User: What is the target?

Model: Heat shock protein 15 from a Gammaproteobacteria bacterium, possibly just one domain of it. The site spans helices and loops rich in arginine and lysine, with a tryptophan among them.

User: I'm starting from a 91-residue minibinder.

Target sequence: MRVDKWLWVARFYKTRSRAKAAVLHGKVQVNGTPIKPAKEIQLGDLVSIKEEYFSREFTVQELREQRGSAKVAQTLYEETEESIARTKEAESRRKSNFDSVLRPRAKPSKSDRRALARLKRSGGRAD

Starting binder: GDSELDELEDAISDFDDEDDIDDVKAVIFDVAEENVPPEVAERVLEQLNKIKNKDELMDFLRRLRNGDTGLLSEEVIKEIFKSLIELLLDQ

This is the structural model for those sequences.
Amino acid sequence: MRVDKWLWVARFYKTRSRAKAAVLHGKVQVNGTPIKPAKEIQLGDLVSIKEEYFSREFTVQELREQRGSAKVAQTLYEETEESIARTKEAESRRKSNFDSVLRPRAKPSKSDRRALARLKRSGGRAD
Amino acid sequence: GDSELDELEDAISDFDDEDDIDDVKAVIFDVAEENVPPEVAERVLEQLNKIKNKDELMDFLRRLRNGDTGLLSEEVIKEIFKSLIELLLDQ
């Protein structure tokens, strides 16, 4: 089964196109190796997915060709204990850094822009 | 007129592979899953899984637009088409 299709069936990516792009941009590794979108995976393979501040690692539990519910998607993989521990450590470090800098995810509203500008001028350094 | 359906048909006519069809089916299912009981969502998924090509996809969209699936309210159908327009036409 192609890794890009599996990533989409498992709901790591919302569309097939996004799954392919993630693989092409080097965000996905299989068994520690960067791969092409068409790389076929097997049960027990280790899939690593880069996030902004950390990587998550999953063992392939099931190869399903059809995308099902979110609940079914969760049965297709299991996050490794090392990944869970690494993710918690990275989240703690990122959260500490994030609390000192306000970071909007999308373009803010007019009022949000005004509040953000005020924080950047005075609040961001005065913890 | 049904200009939304015509625009979607034009976009779907340009599909080259199964991946594009899968993406449309996933949007439909994701909207349905969020807005209907699980039993209804499973029936929608069963219908979507029968779609193999562009022509069958368009036939499904026409039936959905007409309310012929019998599974989804007008409000859910409107949300599905809004989401499909956003996916394919970047609206």

How are swaps judged?

Model: Each mutant is compared with the running best, initially your starting binder. All structures and binding changes are computed predictions, not lab measurements.

User: The binder's Leu89, in helix 5, has no steady target contact. Does Leu89Arg reduce predicted binding?

Model: No, it increases it, and this mutant becomes the running best. Arginine makes no steady contact either, so the interface doesn't explain the gain.

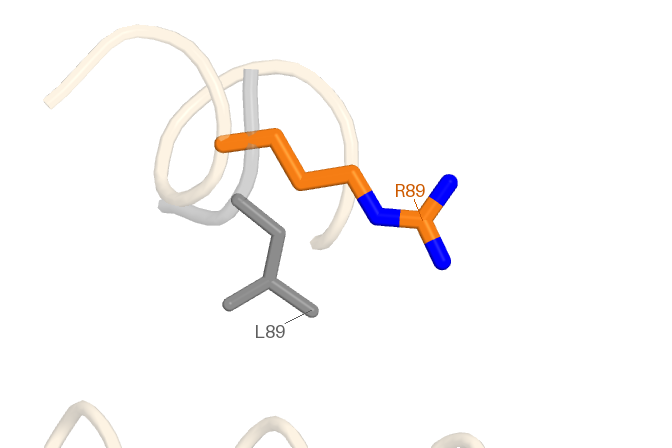
Leu89Arg, with the old side chain gray and the new one orange; target residues, blue in these close-ups, are too distant to appear. The close-ups each come from a single predicted structure, whose polar contacts are dashed; some don't hold up in repeat predictions, and the text doesn't count them.

User: The binder's Asp14 has no steady contact, while its Asp19, in helix 2, packs against and salt-bridges the target's Arg16 and Lys20, near the target's like-charged Asp4. Asp14Asn with Asp19Asn: keep or toss?

Model: Toss; predicted binding worsens. The pose shifts, and Asn19 packs against and hydrogen-bonds to the target's Arg16, while Asn14 stays unengaged. Losing the salt bridges may contribute, but the two swaps can't be separated.

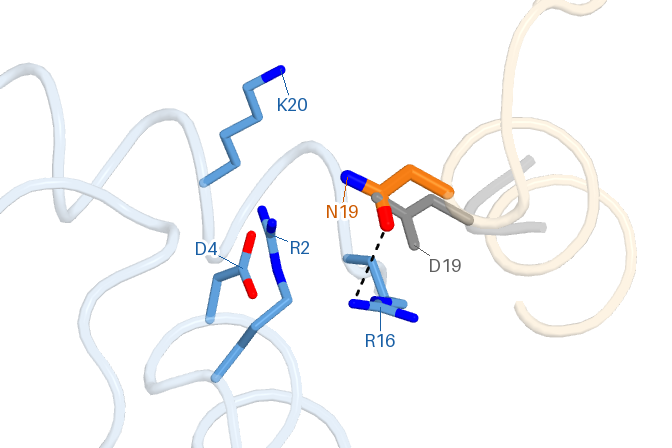
Asp19Asn beside the target's Arg2, Asp4, Arg16 and Lys20.

User: Along from Asp19, the binder's Ala26 rests on the target's Trp8 and Arg67. Would Asp19Thr with Ala26Gly hurt the modelled grip?

Model: No, it would greatly improve it, making this the running best. Thr19 packs against the target's Arg16 and Ser17, and Gly26 only grazes Trp8. The pose shifts: the binder's Glu18 gains salt bridges to the target's Lys5 and Arg16, while the binder's Asp23 and Phe29 lose some packing. Smaller side chains may let helix 2 settle differently, though neither swap can be credited alone.

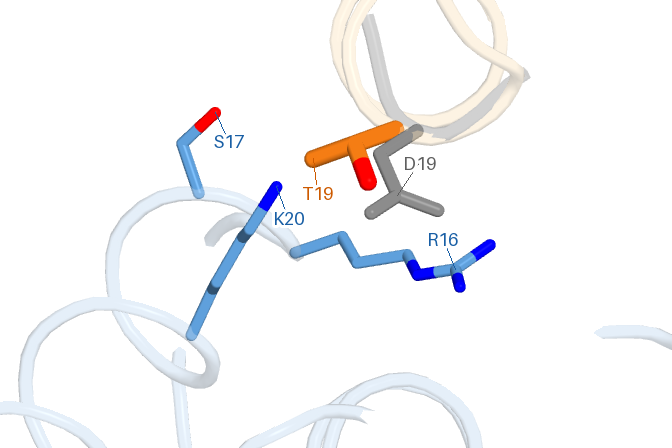
Asp19Thr with the target's Arg16, Ser17 and Lys20.

User: The binder's Asp22, also in helix 2, packs against the target's Trp8 and Arg16 and salt-bridges the latter. Does Asp22Asn represent a predicted improvement?

Model: No, a large regression, with no reliable pose emerging. Asparagine is about the same size but neutral, which suggests the negative charge facing the target's Arg16 is an anchor.

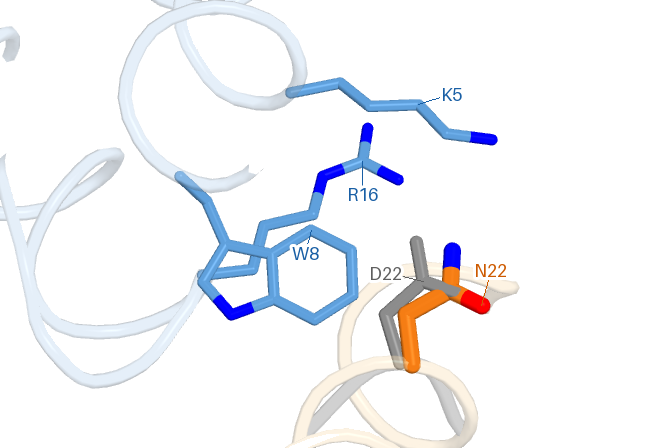
Asp22Asn laid onto the earlier pose, by the target's Lys5, Trp8 and Arg16.

User: Further along that helix, the binder's Phe29 lies against the target's Gly68. Does Phe29Tyr make this a weaker binder in the model?

Model: No, binding is essentially unchanged, so the running best stays. Tyrosine keeps that packing and hydrogen-bonds to the backbone of the target's Ser69, while the binder's Leu45 meets the target's Arg67. The shared ring probably matters more than the added hydroxyl.

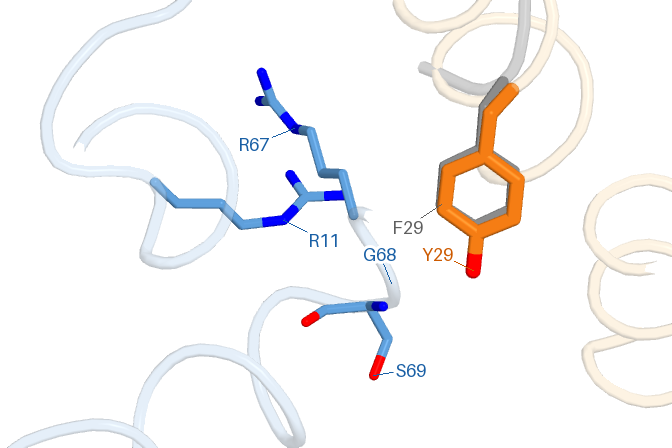
Phe29Tyr near the target's Arg11, Arg67, Gly68 and Ser69.

User: The binder's Thr19 sits against the target's Arg16 and Ser17, and its Asp90, in helix 5, has no steady contact. Does Thr19Phe with Asp90Lys reduce predicted binding?

Model: Yes, sharply. Phe19 spreads over the target's Asp4, Arg16, Ser17 and Lys20, but the binder's Asp17 and Glu18 lose their salt bridges to the target's Lys20 and Lys5, respectively. The ring may crowd this spot, although Lys90, which makes no steady contact, could share the blame.

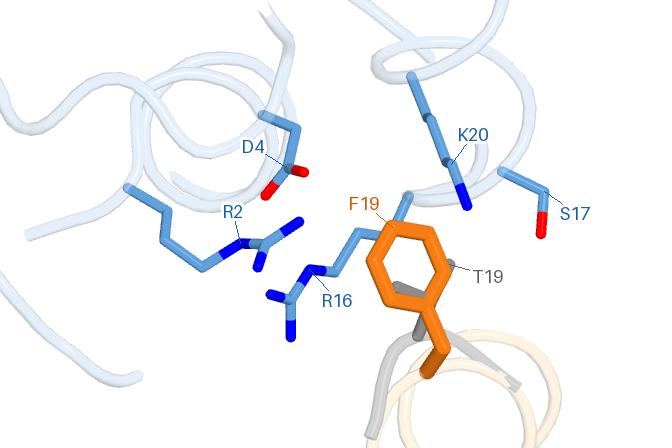
Thr19Phe among the target's Arg2, Asp4, Arg16, Ser17 and Lys20.

User: A turn beyond Thr19, the binder's Asp23 hydrogen-bonds to the backbone of the target's Arg16 and Ser17, and also packs and bonds with the serine itself. Thr19Tyr with Asp23Thr: keep or toss?

Model: Toss; predicted binding worsens greatly, and the binder has no dependable placement. Bulk at 19, the loss of a carboxylate suited to accepting backbone hydrogen bonds, or both could be responsible.

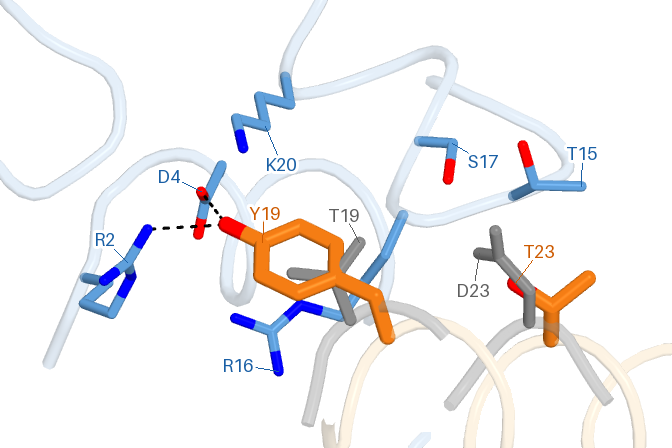
Thr19Tyr and Asp23Thr by the target's Arg2, Asp4, Thr15, Arg16, Ser17 and Lys20.

User: The binder's Leu45, in helix 3, only brushes the target's Arg67 and Gly68. Would Leu45Ile hurt the modelled grip?

Model: Yes, it would weaken it greatly. Isoleucine packs against the target's Gly68, so the contacts don't account for the drop. Its branch near the backbone may fit the helix less well.

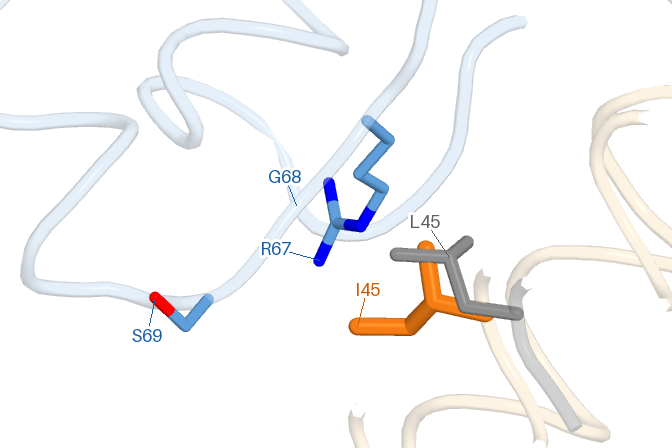
Leu45Ile beside the target's Arg67, Gly68 and Ser69.

User: Back to the binder's Phe29, lying on the target's Gly68. Does Phe29Asn represent a predicted improvement?

Model: No, a major regression. Asparagine just skims the target's Arg11 and Arg67, and the binder's Asp30 loses its salt bridge to that Arg11. The binder's Leu45 now packs on the target's Gly68, but apparently can't stand in for the ring.

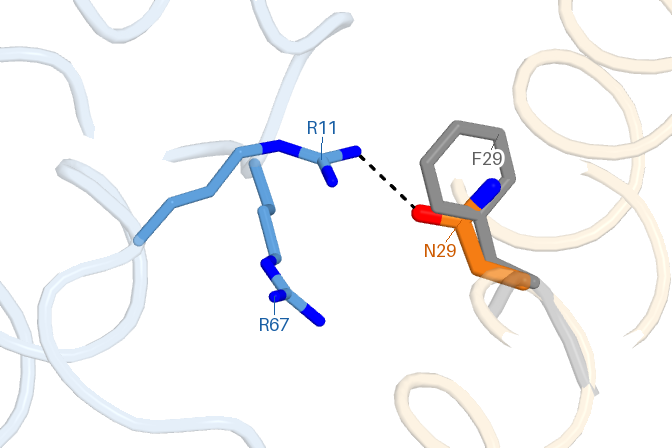
Phe29Asn with the target's Arg11 and Arg67.

User: At that same position over the target's Gly68, does Phe29Ser make this a weaker binder in the model?

Model: Yes, much weaker. Serine hydrogen-bonds to the target's Arg67, the binder's Asn49 bonds to that arginine's backbone, and its Leu45 again meets the target's Gly68. Glycine leaves backbone exposed, and a broad ring probably covers it better than a small polar group can.

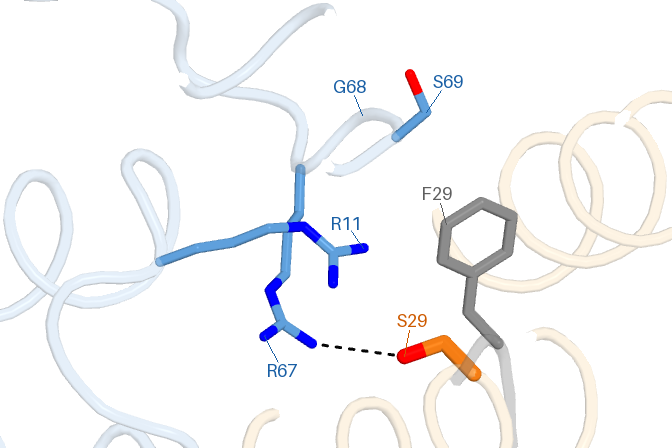
Phe29Ser near the target's Arg11, Arg67, Gly68 and Ser69.

User: The binder's Asn49, in helix 3, packs against the target's Gln66. Does Asn49Ala reduce predicted binding?

Model: No, it increases it, and this becomes the running best. Alanine keeps the contact, and the binder's Leu45 packs against the target's Arg67, though the binder's Glu18 loses its bridge to the target's Lys5. A small, helix-favoring residue may sit more comfortably against this loop.

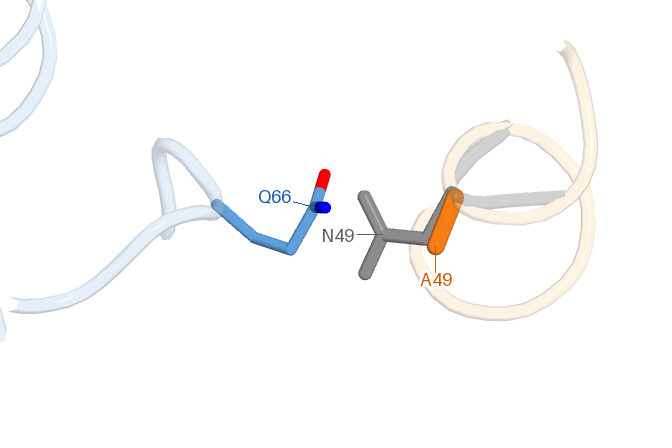
Asn49Ala beside the target's Gln66.

User: The binder's Asp17, in a loop, salt-bridges the target's Lys20. Asp17Ser: keep or toss?

Model: Either; predicted binding is unaffected, so the running best stands. Serine makes no steady contact, and the binder's Leu45 slips off the target's Arg67. Both interactions seem dispensable.

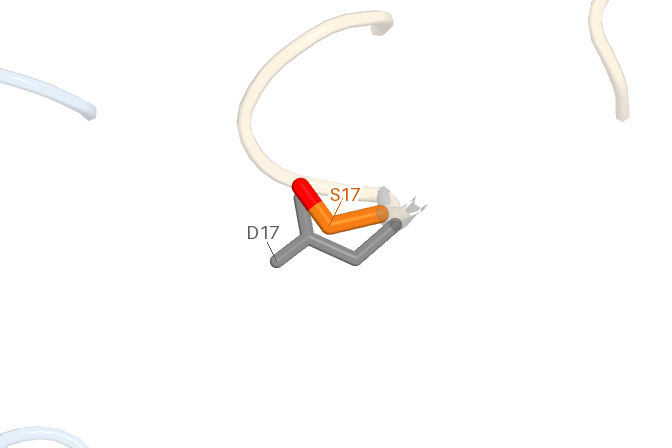
Asp17Ser, with no target residue close enough to draw.

User: The binder's Thr19 packs against the target's Arg16 and Ser17, and its Gly26 grazes the target's Trp8. Would reverting with Thr19Asp and Gly26Ala hurt the modelled grip?

Model: Yes, it would weaken it greatly. The pose shifts, with Asp19 again bridging the target's Arg16 and Lys20, and Ala26 resting on Trp8 and Arg67. The binder's Glu18 and Asp17 lose their bridges to those same Arg16 and Lys20 residues. This supports the value of threonine and glycine together, without separating them.

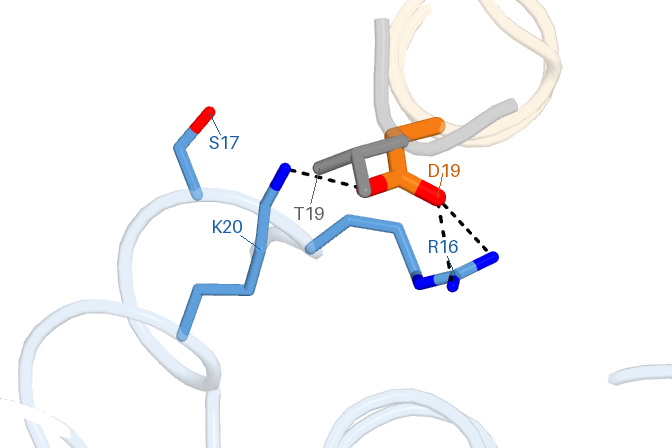
Thr19Asp with the target's Arg16, Ser17 and Lys20.

User: Neither the binder's loop residue Asp16 nor its Leu87, in helix 5, steadily touches the target. Does Asp16Glu with Leu87Met represent a predicted improvement?

Model: No; binding is neither better nor worse, and neither swap is kept. Both preserve the chemistry and gain no steady contact, which probably explains it.

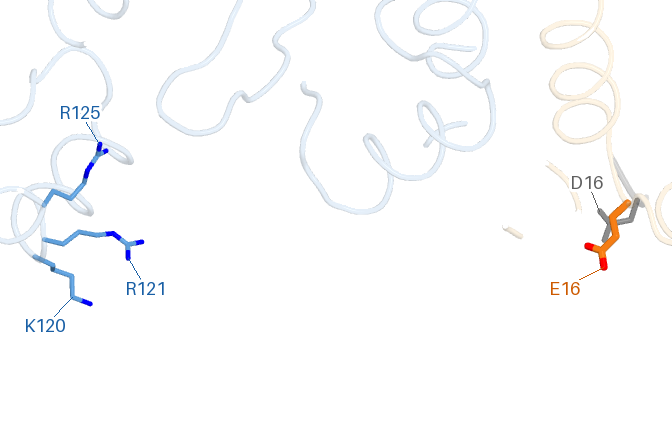
Asp16Glu near the target's Lys120, Arg121 and Arg125.

User: The binder's Glu33, in helix 2, salt-bridges the target's Arg11 and packs against its Ser69. Does Glu33His make this a weaker binder in the model?

Model: No, binding is about the same, and the running best stays. Histidine keeps the packing but drops the bridge, and the binder's Leu45 leaves the target's Arg67. The binder's Asp30 also pairs with the target's Arg11, which may suffice.

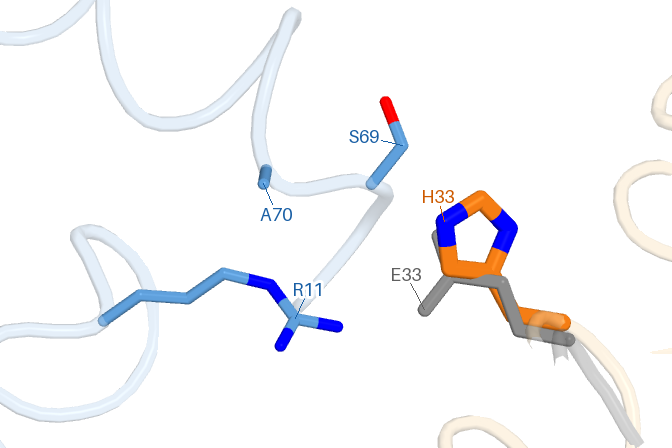
Glu33His by the target's Arg11, Ser69 and Ala70.

User: The binder's Glu18, early in helix 2, packs against and salt-bridges the target's Arg16. Does Glu18Asp reduce predicted binding?

Model: No, binding holds, and the running best remains. The shorter aspartate scarcely reaches that arginine, suggesting this bridge matters less than the one from the binder's Asp22.

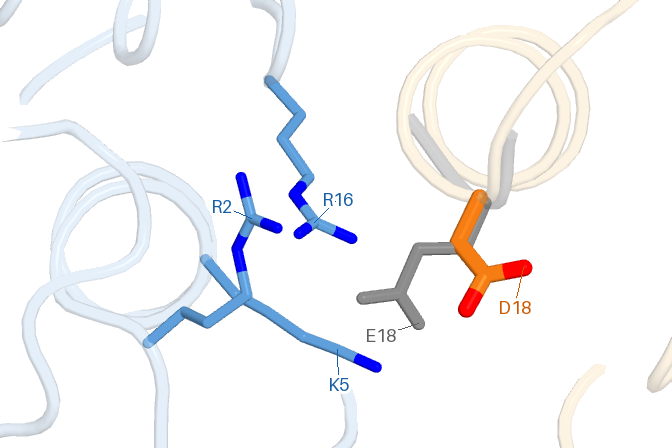
Glu18Asp near the target's Arg2, Lys5 and Arg16.

User: The binder's Asp20, in the same helix, has no steady contact. Asp20Asn: keep or toss?

Model: Either; predicted binding is unaffected, so it isn't carried forward. Asparagine only brushes the target's Ser17, and a charge with no steady partner seems expendable.

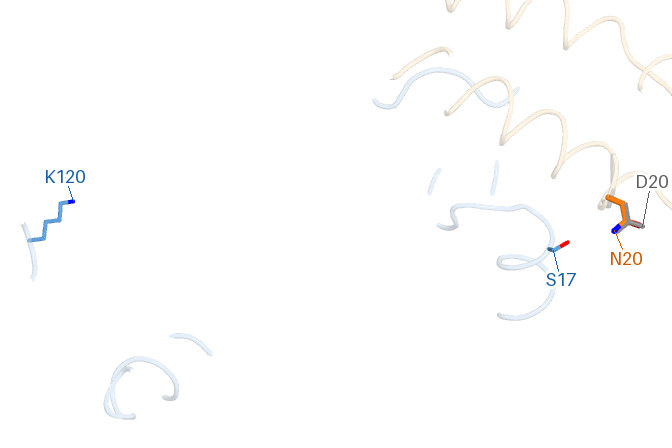
Asp20Asn with the target's Ser17 and Lys120.

User: Would Leu87Met alone, at that binder position without steady contacts, hurt the modelled grip?

Model: No, binding should hold steady, leaving the running best in place. Methionine is similarly hydrophobic and likewise doesn't engage the target.

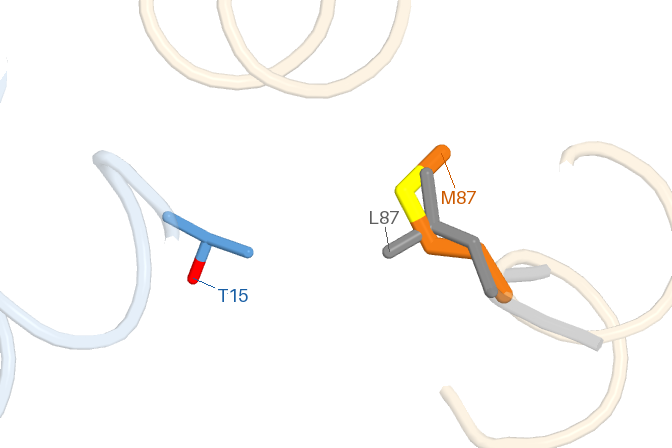
Leu87Met near the target's Thr15.

User: Again the binder's Asp17, bridging the target's Lys20: does Asp17Glu represent a predicted improvement?

Model: No; binding is neither better nor worse, so it isn't kept. Glutamate preserves the bridge, but serine did as well without it, so this position appears tolerant.

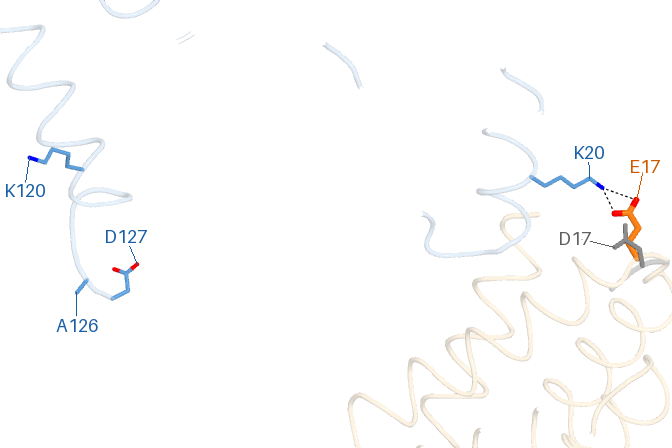
Asp17Glu by the target's Lys20, Lys120, Ala126 and Asp127.

User: Which design comes out best overall?

Model: The one carrying Asp19Thr, Ala26Gly, Asn49Ala and Leu89Arg. Its predicted binding is far better than the starting binder's, with a confidently modelled interface.

Final binder: GDSELDELEDAISDFDDETDIDDVKGVIFDVAEENVPPEVAERVLEQLAKIKNKDELMDFLRRLRNGDTGLLSEEVIKEIFKSLIELLRDQ

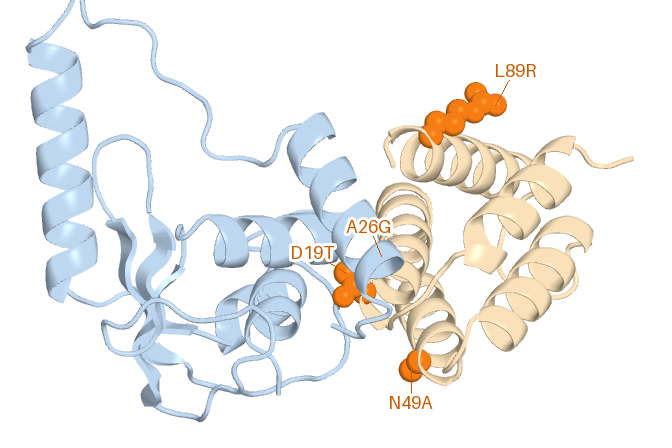
The final complex, target pale blue and binder pale orange, with side chains that differ from the start as orange spheres.

User: So what does this target want from a binder?

Model: The predictions favor an acidic helix laid along the basic site. The clearest needs are a negative charge at binder position 22, facing the target's Arg16, and an aromatic ring at 29, over the target's Gly68. The binder's Asp23 bonds to the target's backbone at Arg16 and Ser17, and its Asp30 bridges the target's Arg11 and Arg67, though neither is tested alone.

They also favor threonine at binder position 19 together with glycine at 26, leucine at 45, and alanine at 49 against the target's Gln66. Arginine at 89 helps without an evident contact. The salt bridges from binder positions 17, 18 and 33 each look optional.

On the binder, the predictions argue against neutralizing Asp22, small polar residues at 29, isoleucine at 45 and, less certainly, bulky rings at 19.